Nanobody substitutions against a RelE/StbE family toxin

The nanobody covers a surface made of a helix near the toxin's N-terminus, a neighbouring stretch of sheet, a central loop and the C-terminal tail. The target is a type II toxin-antitoxin mRNA interferase toxin of the RelE/StbE family, from Labrys. All structures and binding effects here are computed, and only experiments could confirm them.

Target sequence: MQVRWTTPALSDIEHIHAWHKPHSEHDAAKLVSRLRERAESLAALPKQGRPGRVAGTRELTVSGTSYLILYRLRGDYVDLLRVLHTRQQWPLKS

Starting nanobody: QVQLVETGGGLVQAGGSLRLSCATSGFDLIFYSAGWYRQAPGKERELVASIGVLGNTKYADSVKGRFTISRDNAKNTISLEMNSLKPDDTAVYYCNIFDNLHKPSHNWGQGTQVTVSS

Modelled complex:
């Protein structure tokens, strides 16, 4: 199957990199590289993620990180929907 | 063209209930976290409930246990069930979606007025 990066998923990767960069630019780059590798592995093993909490989606937990990849299978494609922290945070304290 | 349309507001007695609905269009809701805000006269707009892409929810302390946010991605709708309403809940209610930085989009609807009388 072919992996497709949606704009929201690409933006998630950019945000994750920016969030981690102040602590260690090297570790931020390694994290993003790991997330990209695991996402691309879905081309060969599209069902390795679990059935997702949202109907019609699947979730792949990325071992050794605090992130998961939310994706769906569409014809010959794996659509990467989002890359999310496993403990989703409240959007800025209200 | 991102559009958000709020409905379901009205006048209700204290202790009553309302269900708000947010119709979304111009995007696929499945990609986004979403929330309900409210703004009382002379106050800043505040986030009262949010729902993540994965369906997890969070509530402001002032509404926890009384309000329930939900989403229906197939119908492009976000809902707010409001129970045990208090006069302090009187406000214009707005829905929105969040970007990756958890900031609301710039596309606000007109809102829907909720008025709770004692």
């Amino acid at each position: 199957m072919q992996v497709r990066w949606t704009t929201p998923a690409l933006s998630d990767i950019e945000h994750i990199h920016a969030w981690h960069k102040p602590h260690s630019e090297h570790d931020a780059a390694k994290l993003v590289s790991r997330l990209r590798e695991r996402a691309e592995s879905l081309a060969a093993l599209p069902k390795q993620g679990r059935p997702g909490r949202v109907a019609g989606t699947r979730e792949l937990t990325v071992s050794g990180t605090s992130y998961l990849i939310l994706y769906r299978l569409r014809g010959d494609y794996v659509d990467l929907l989002r890359v999310l922290h496993t403990r989703q945070q409240w959007p800025l304290k209200s | 063209q991102v559009q958000l349309v709020e409905t379901g507001g009205g006048l209700v007695q204290a202790g009553g209930s309302l269900r708000l609905s947010c119709a979304t269009s111009g995007f696929d809701l499945i990609f986004y976290s979403a929330g309900w805000y409210r703004q009382a006269p002379g106050k800043e707009r505040e986030l009262v409930a949010s729902i993540g892409v994965l369906g997890n929810t969070k509530y402001a302390d002032s509404v926890k246990g009384r309000f329930t946010i939900s989403r229906d991605n197939a119908k492009n709708t976000i809902s707010l069930e409001m129970n045990s309403l208090k006069p302090d809940d009187t406000a214009v209610y707005y829905c929105n979606i969040f970007d990756n930085l958890h900031k609301p989009s710039h596309n606000w609807g007109q809102g829907t007025q909720v008025t709770v009388s004692s």

Numbering is sequential along each chain, with no antibody scheme applied. Each round makes substitutions in the baseline, the best nanobody so far.

1. Binder Y32 grazes target P8 and R82, binder L54 lies against target R53, L68, L70 and L84, and binder H102 meets target P91. What does Y32->S/L54->S/H102->L do? It ranks far lower and gives no reliable pose. Taking leucine off a largely hydrophobic patch may be costly, but the three effects cannot be separated.

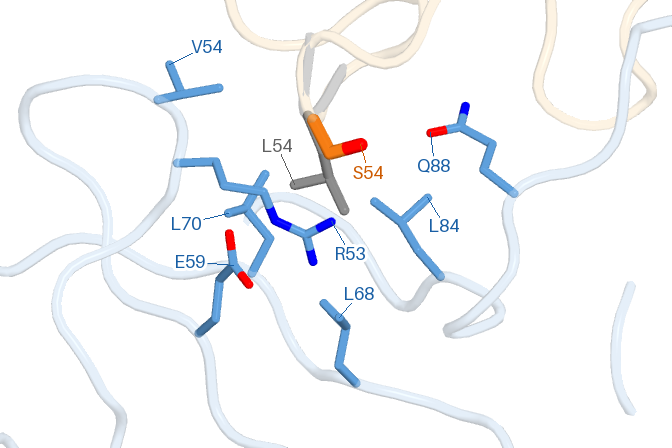
L54->S laid onto the earlier pose near target L68, L70 and L84, with the old side chain gray, the new one orange and target residues blue. These views use one predicted model apiece and draw its polar contacts as dashes; some don't hold up in repeat predictions, and the text doesn't count them.

2. F31 in CDR1 rests on target T6, P8 and L81 and hydrogen-bonds to R82 through backbone. How does F31->W fare? It is predicted to diminish binding sharply. No dependable pose emerges, perhaps because the larger double ring does not fit.

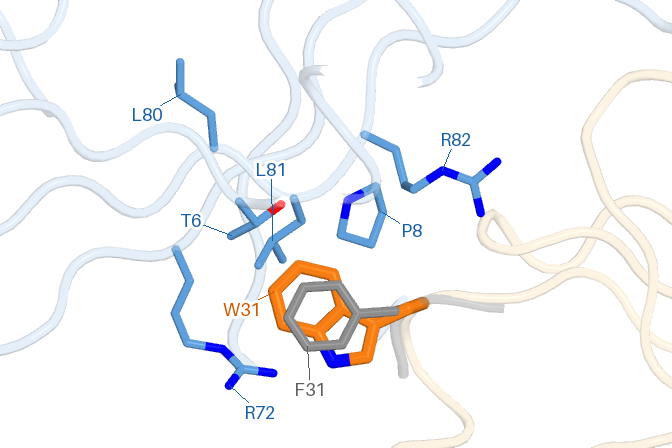
F31->W beside target T6, P8, L81 and R82.

3. Binder I30 touches target V54, while F31 and H102 keep the contacts described above. What follows from I30->R/F31->Y/H102->F? The variant ranks lower, and its placement is uncertain. Arginine may suit the nonpolar V54 poorly, though no substitution is tested alone here.

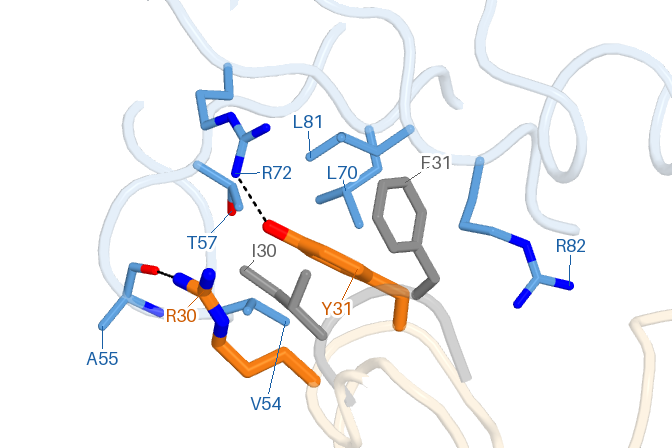
F31->Y and I30->R near target V54, R72 and L81.

4. G52 in CDR2 has no steady contact with the target. What comes of G52->M? It is predicted to boost binding and becomes the baseline. Methionine reaches Q89 and W90 in the target's tail, probably adding nonpolar packing that glycine cannot supply.

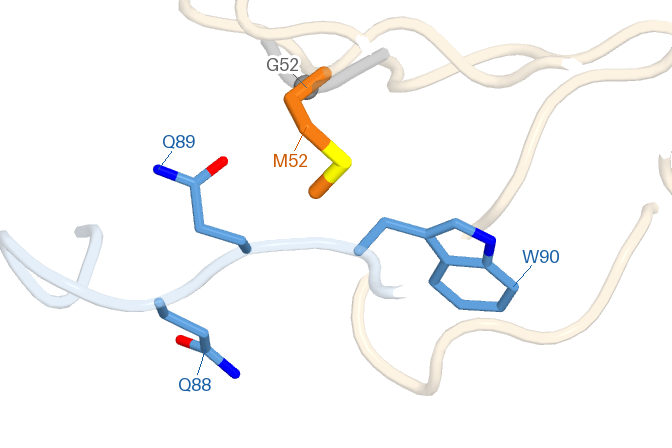
G52->M beside target Q88, Q89 and W90.

5. Binder Y32 brushes target P8 and R82, M52 contacts the tail, and binder L101 leans on target H15. Where does Y32->K/M52->G/L101->P rank? Lower than the baseline. K32 and G52 make no steady contacts, and P101 meets target W90 in a shifted pose. Binder D99 gains a salt bridge to target R82, but binder N100 loses its hydrogen bond to target D12. Undoing the gain at position 52 plausibly contributes.

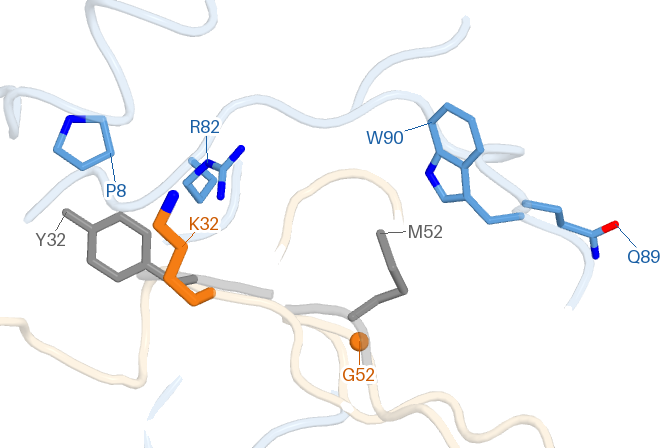
M52->G and Y32->K with target P8, R82, Q89 and W90.

6. In the baseline, binder F98 and H102 both touch target W90, and Y32 still skims target P8 and R82. What is the effect of Y32->Q/F98->I/H102->L? Predicted binding is greatly diminished, and the nanobody cannot be placed reliably. Removing two rings beside W90 could matter, but there are no new contacts to judge by.

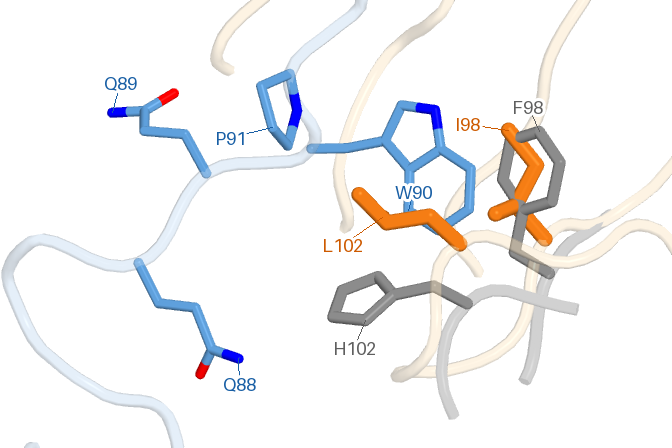
H102->L and F98->I laid onto the earlier pose near target W90 and P91.

7. Binder F31 sits on target T6, P8 and L81, M52 on target Q89 and W90, and H102 on target W90. How does F31->Y/M52->L/H102->Q compare? It ranks far higher, and all three substitutions carry forward. Y31 keeps phenylalanine's contacts, and L52 lies against target Q88 and W90. Q102 touches target Q89, W90 and P91, hydrogen-bonds to the Q89 backbone, and pairs backbone to backbone with target L92. Those bonds may fasten the tail, although the credit belongs to the set.

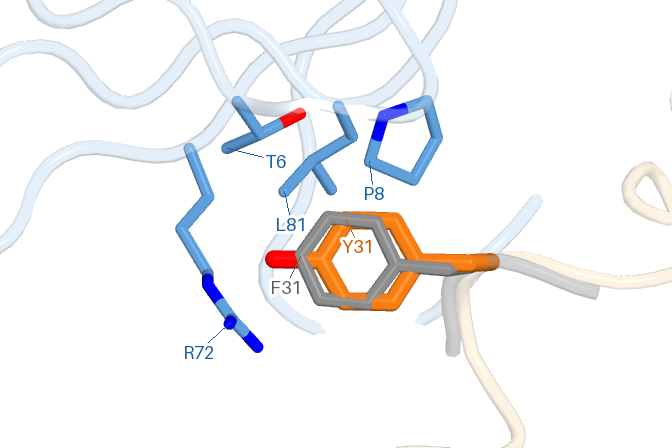
F31->Y beside target T6, P8 and L81.

8. Binder Y31 now covers target T6, P8 and L81, binder S50 touches target P91, and L101 meets target H15. What happens with Y31->N/S50->R/L101->G? The combination is predicted to diminish binding. N31 retains target P8 and the backbone bond to R82, R50 reaches target S94, and G101 has no steady partner. The pose shifts and binder L52 and K58 leave target W90, so a looser hold on the tail may be responsible.

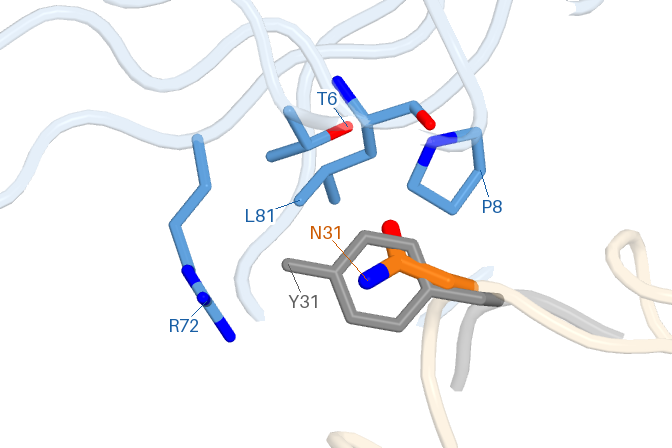
Y31->N beside target T6, P8 and L81.

9. Binder L52 contacts target Q88 and W90, which binder T57 only grazes. Binder N100 touches target H15 and hydrogen-bonds to D12 and the P8 backbone. How does L52->N/T57->A/N100->T rank? It comes out lower. N52 keeps only W90, and A57 still grazes it. T100 touches target P8 and R82 and trades asparagine's two hydrogen bonds for one to target S11. Binder Q102 also loses its bond to target Q89, so the cost may be spread across helix and tail.

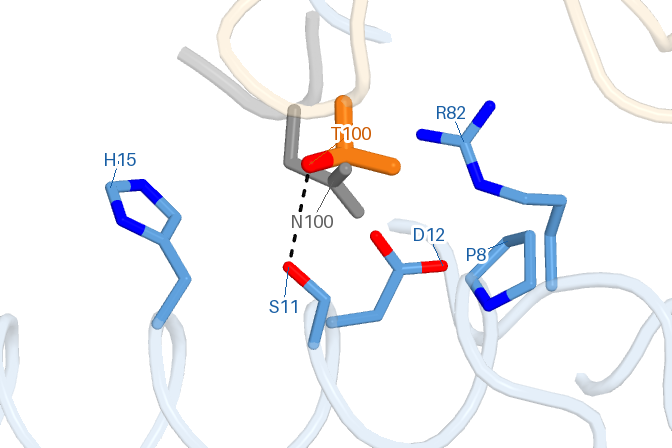
N100->T among target P8, S11, D12, H15 and R82.

10. Binder I30 rests against target V54. What does its isomer do in I30->L? The variant ranks far lower. Leucine touches target T57 instead of V54. Isoleucine's branch near the backbone may fit better, though this small contact change hardly explains so large a drop.

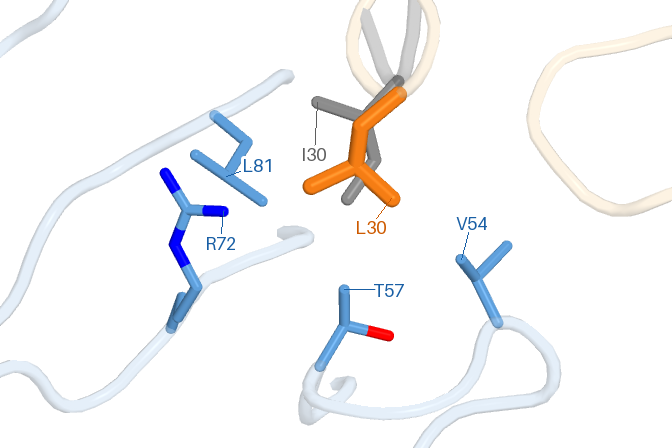
I30->L near target V54, T57, R72 and L81.

11. The ring of binder Y31 lies on target T6, P8 and L81. What results from Y31->S? It is predicted to boost binding, so serine enters the baseline. S31 keeps target P8 and the backbone bond to R82. Binder I30 gains target T57, Y32 settles on target P8, and N100 gains target S11. A small side chain may let its neighbours sit closer.

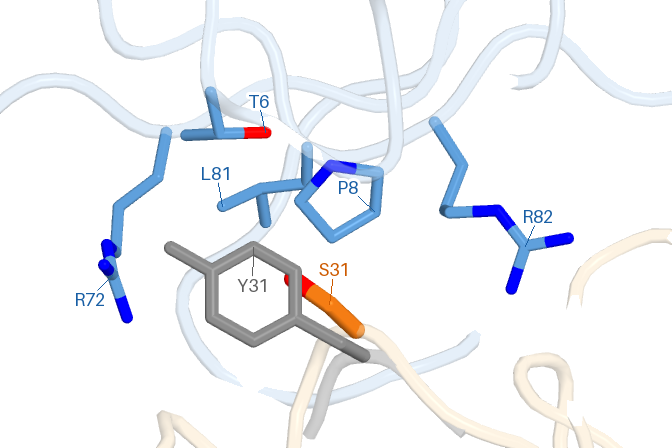
Y31->S beside target T6, P8, L81 and R82.

12. Binder L54 nestles against target L70, L84 and Q88. How does L54->I perform? It ranks lower. Isoleucine touches target R53 and Q88 but neither leucine, and binder I30 moves from target V54 to R72. Shape appears to matter here as well as hydrophobicity.

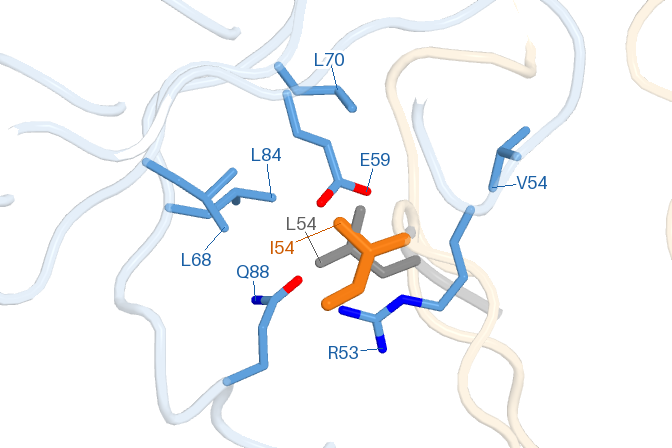
L54->I near target R53, L70, L84 and Q88.

13. L101 in CDR3 contacts target H15. What does L101->P do on its own? It is predicted to diminish binding severely. As in round 5, the pose shifts, proline meets target W90 and binder D99 pairs with target R82. Binder I30, S50 and L52 lose target V54, P91 and Q88, respectively. Proline's restricted backbone may reshape the loop and move the whole nanobody.

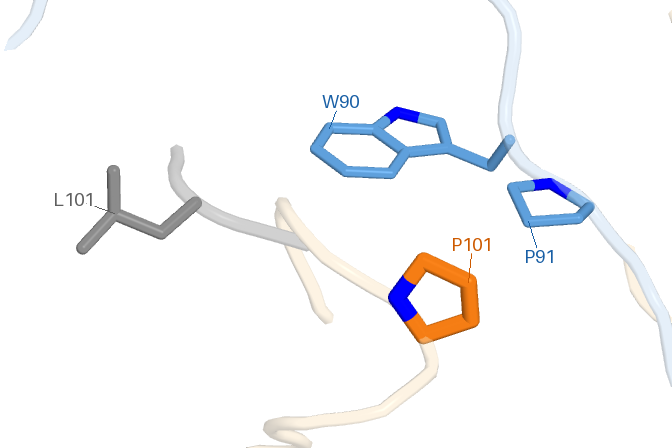
L101->P near target W90 and P91, with the old binder laid onto the new pose.

14. Binder D28 forms a salt bridge with target R72. What is the outcome of D28->E? The ranking is essentially unchanged, and the baseline keeps D28. Glutamate makes the same bridge, suggesting that either acid can reach the flexible arginine.

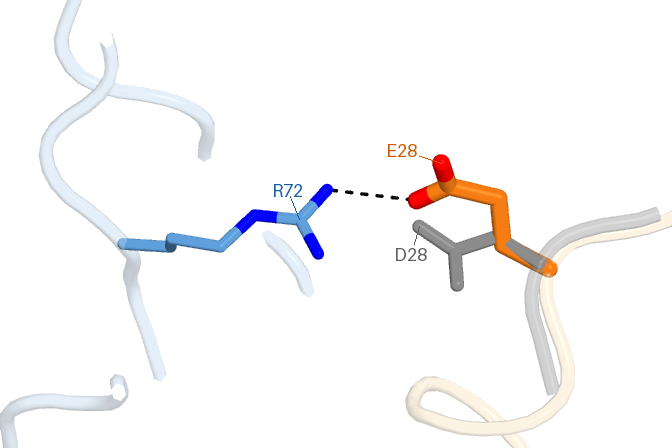
D28->E beside target R72.

15. Given the contacts of binder L54 with target L70, L84 and Q88, where does L54->A land? It ranks far lower. Alanine only skims target R53, V54 and L84, while binder I30 loses target V54 and binder Q102 loses its bond to target Q89. A methyl group probably leaves the patch underfilled.

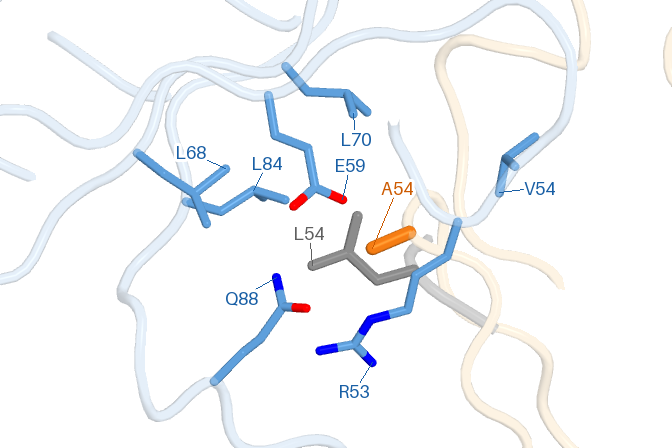
L54->A near target R53, V54, L70 and L84.

16. What about L54->V, at that same site against target L70, L84 and Q88? Predicted binding diminishes. Valine touches only target R53, and binder I30 again loses target V54. Like isoleucine, valine branches near the backbone and seems unable to reach the target's leucines.

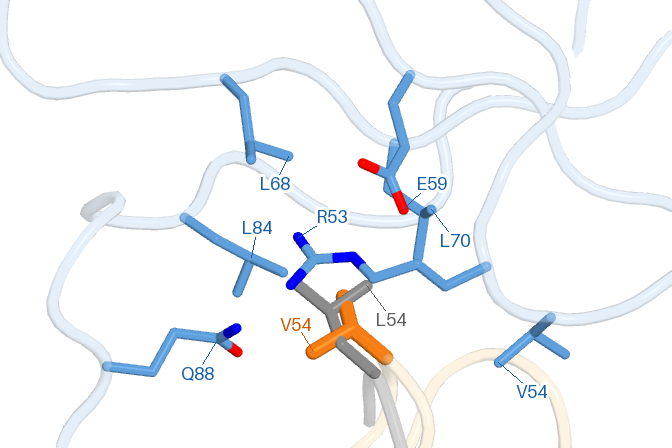
L54->V near target R53, L70, L84 and Q88.

The best design comes from round 11 and carries F31->S/G52->L/H102->Q relative to the start. It ranks far higher than the starting nanobody, and its interface is predicted with confidence.

Final nanobody: QVQLVETGGGLVQAGGSLRLSCATSGFDLISYSAGWYRQAPGKERELVASILVLGNTKYADSVKGRFTISRDNAKNTISLEMNSLKPDDTAVYYCNIFDNLQKPSHNWGQGTQVTVSS

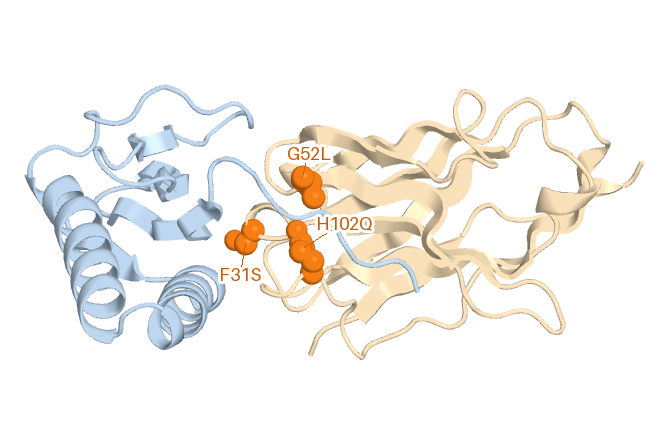
The final complex, with the target pale blue, the binder pale orange and side chains that differ from the start as orange spheres.

Against the target's sheet and central loop, the predictions favor leucine at binder position 54, reaching target L70 and L84, and isoleucine at 30, against target V54. Either acid at binder 28 can pair with target R72. Serine at binder 31 is preferred to tyrosine and keeps the backbone bond to target R82.

Along the target's tail, they favor a nonpolar side chain at binder 52 beside target W90, with methionine outranking glycine. Leucine there and the hydrogen-bonding glutamine at 102 belong to the best design, though neither is tested alone. On the helix, that design keeps binder N100 bonded to target P8 and D12, and binder L101 against target H15.

The predictions argue against tryptophan at binder 31, leucine at 30, proline at 101, and alanine, valine or isoleucine at 54.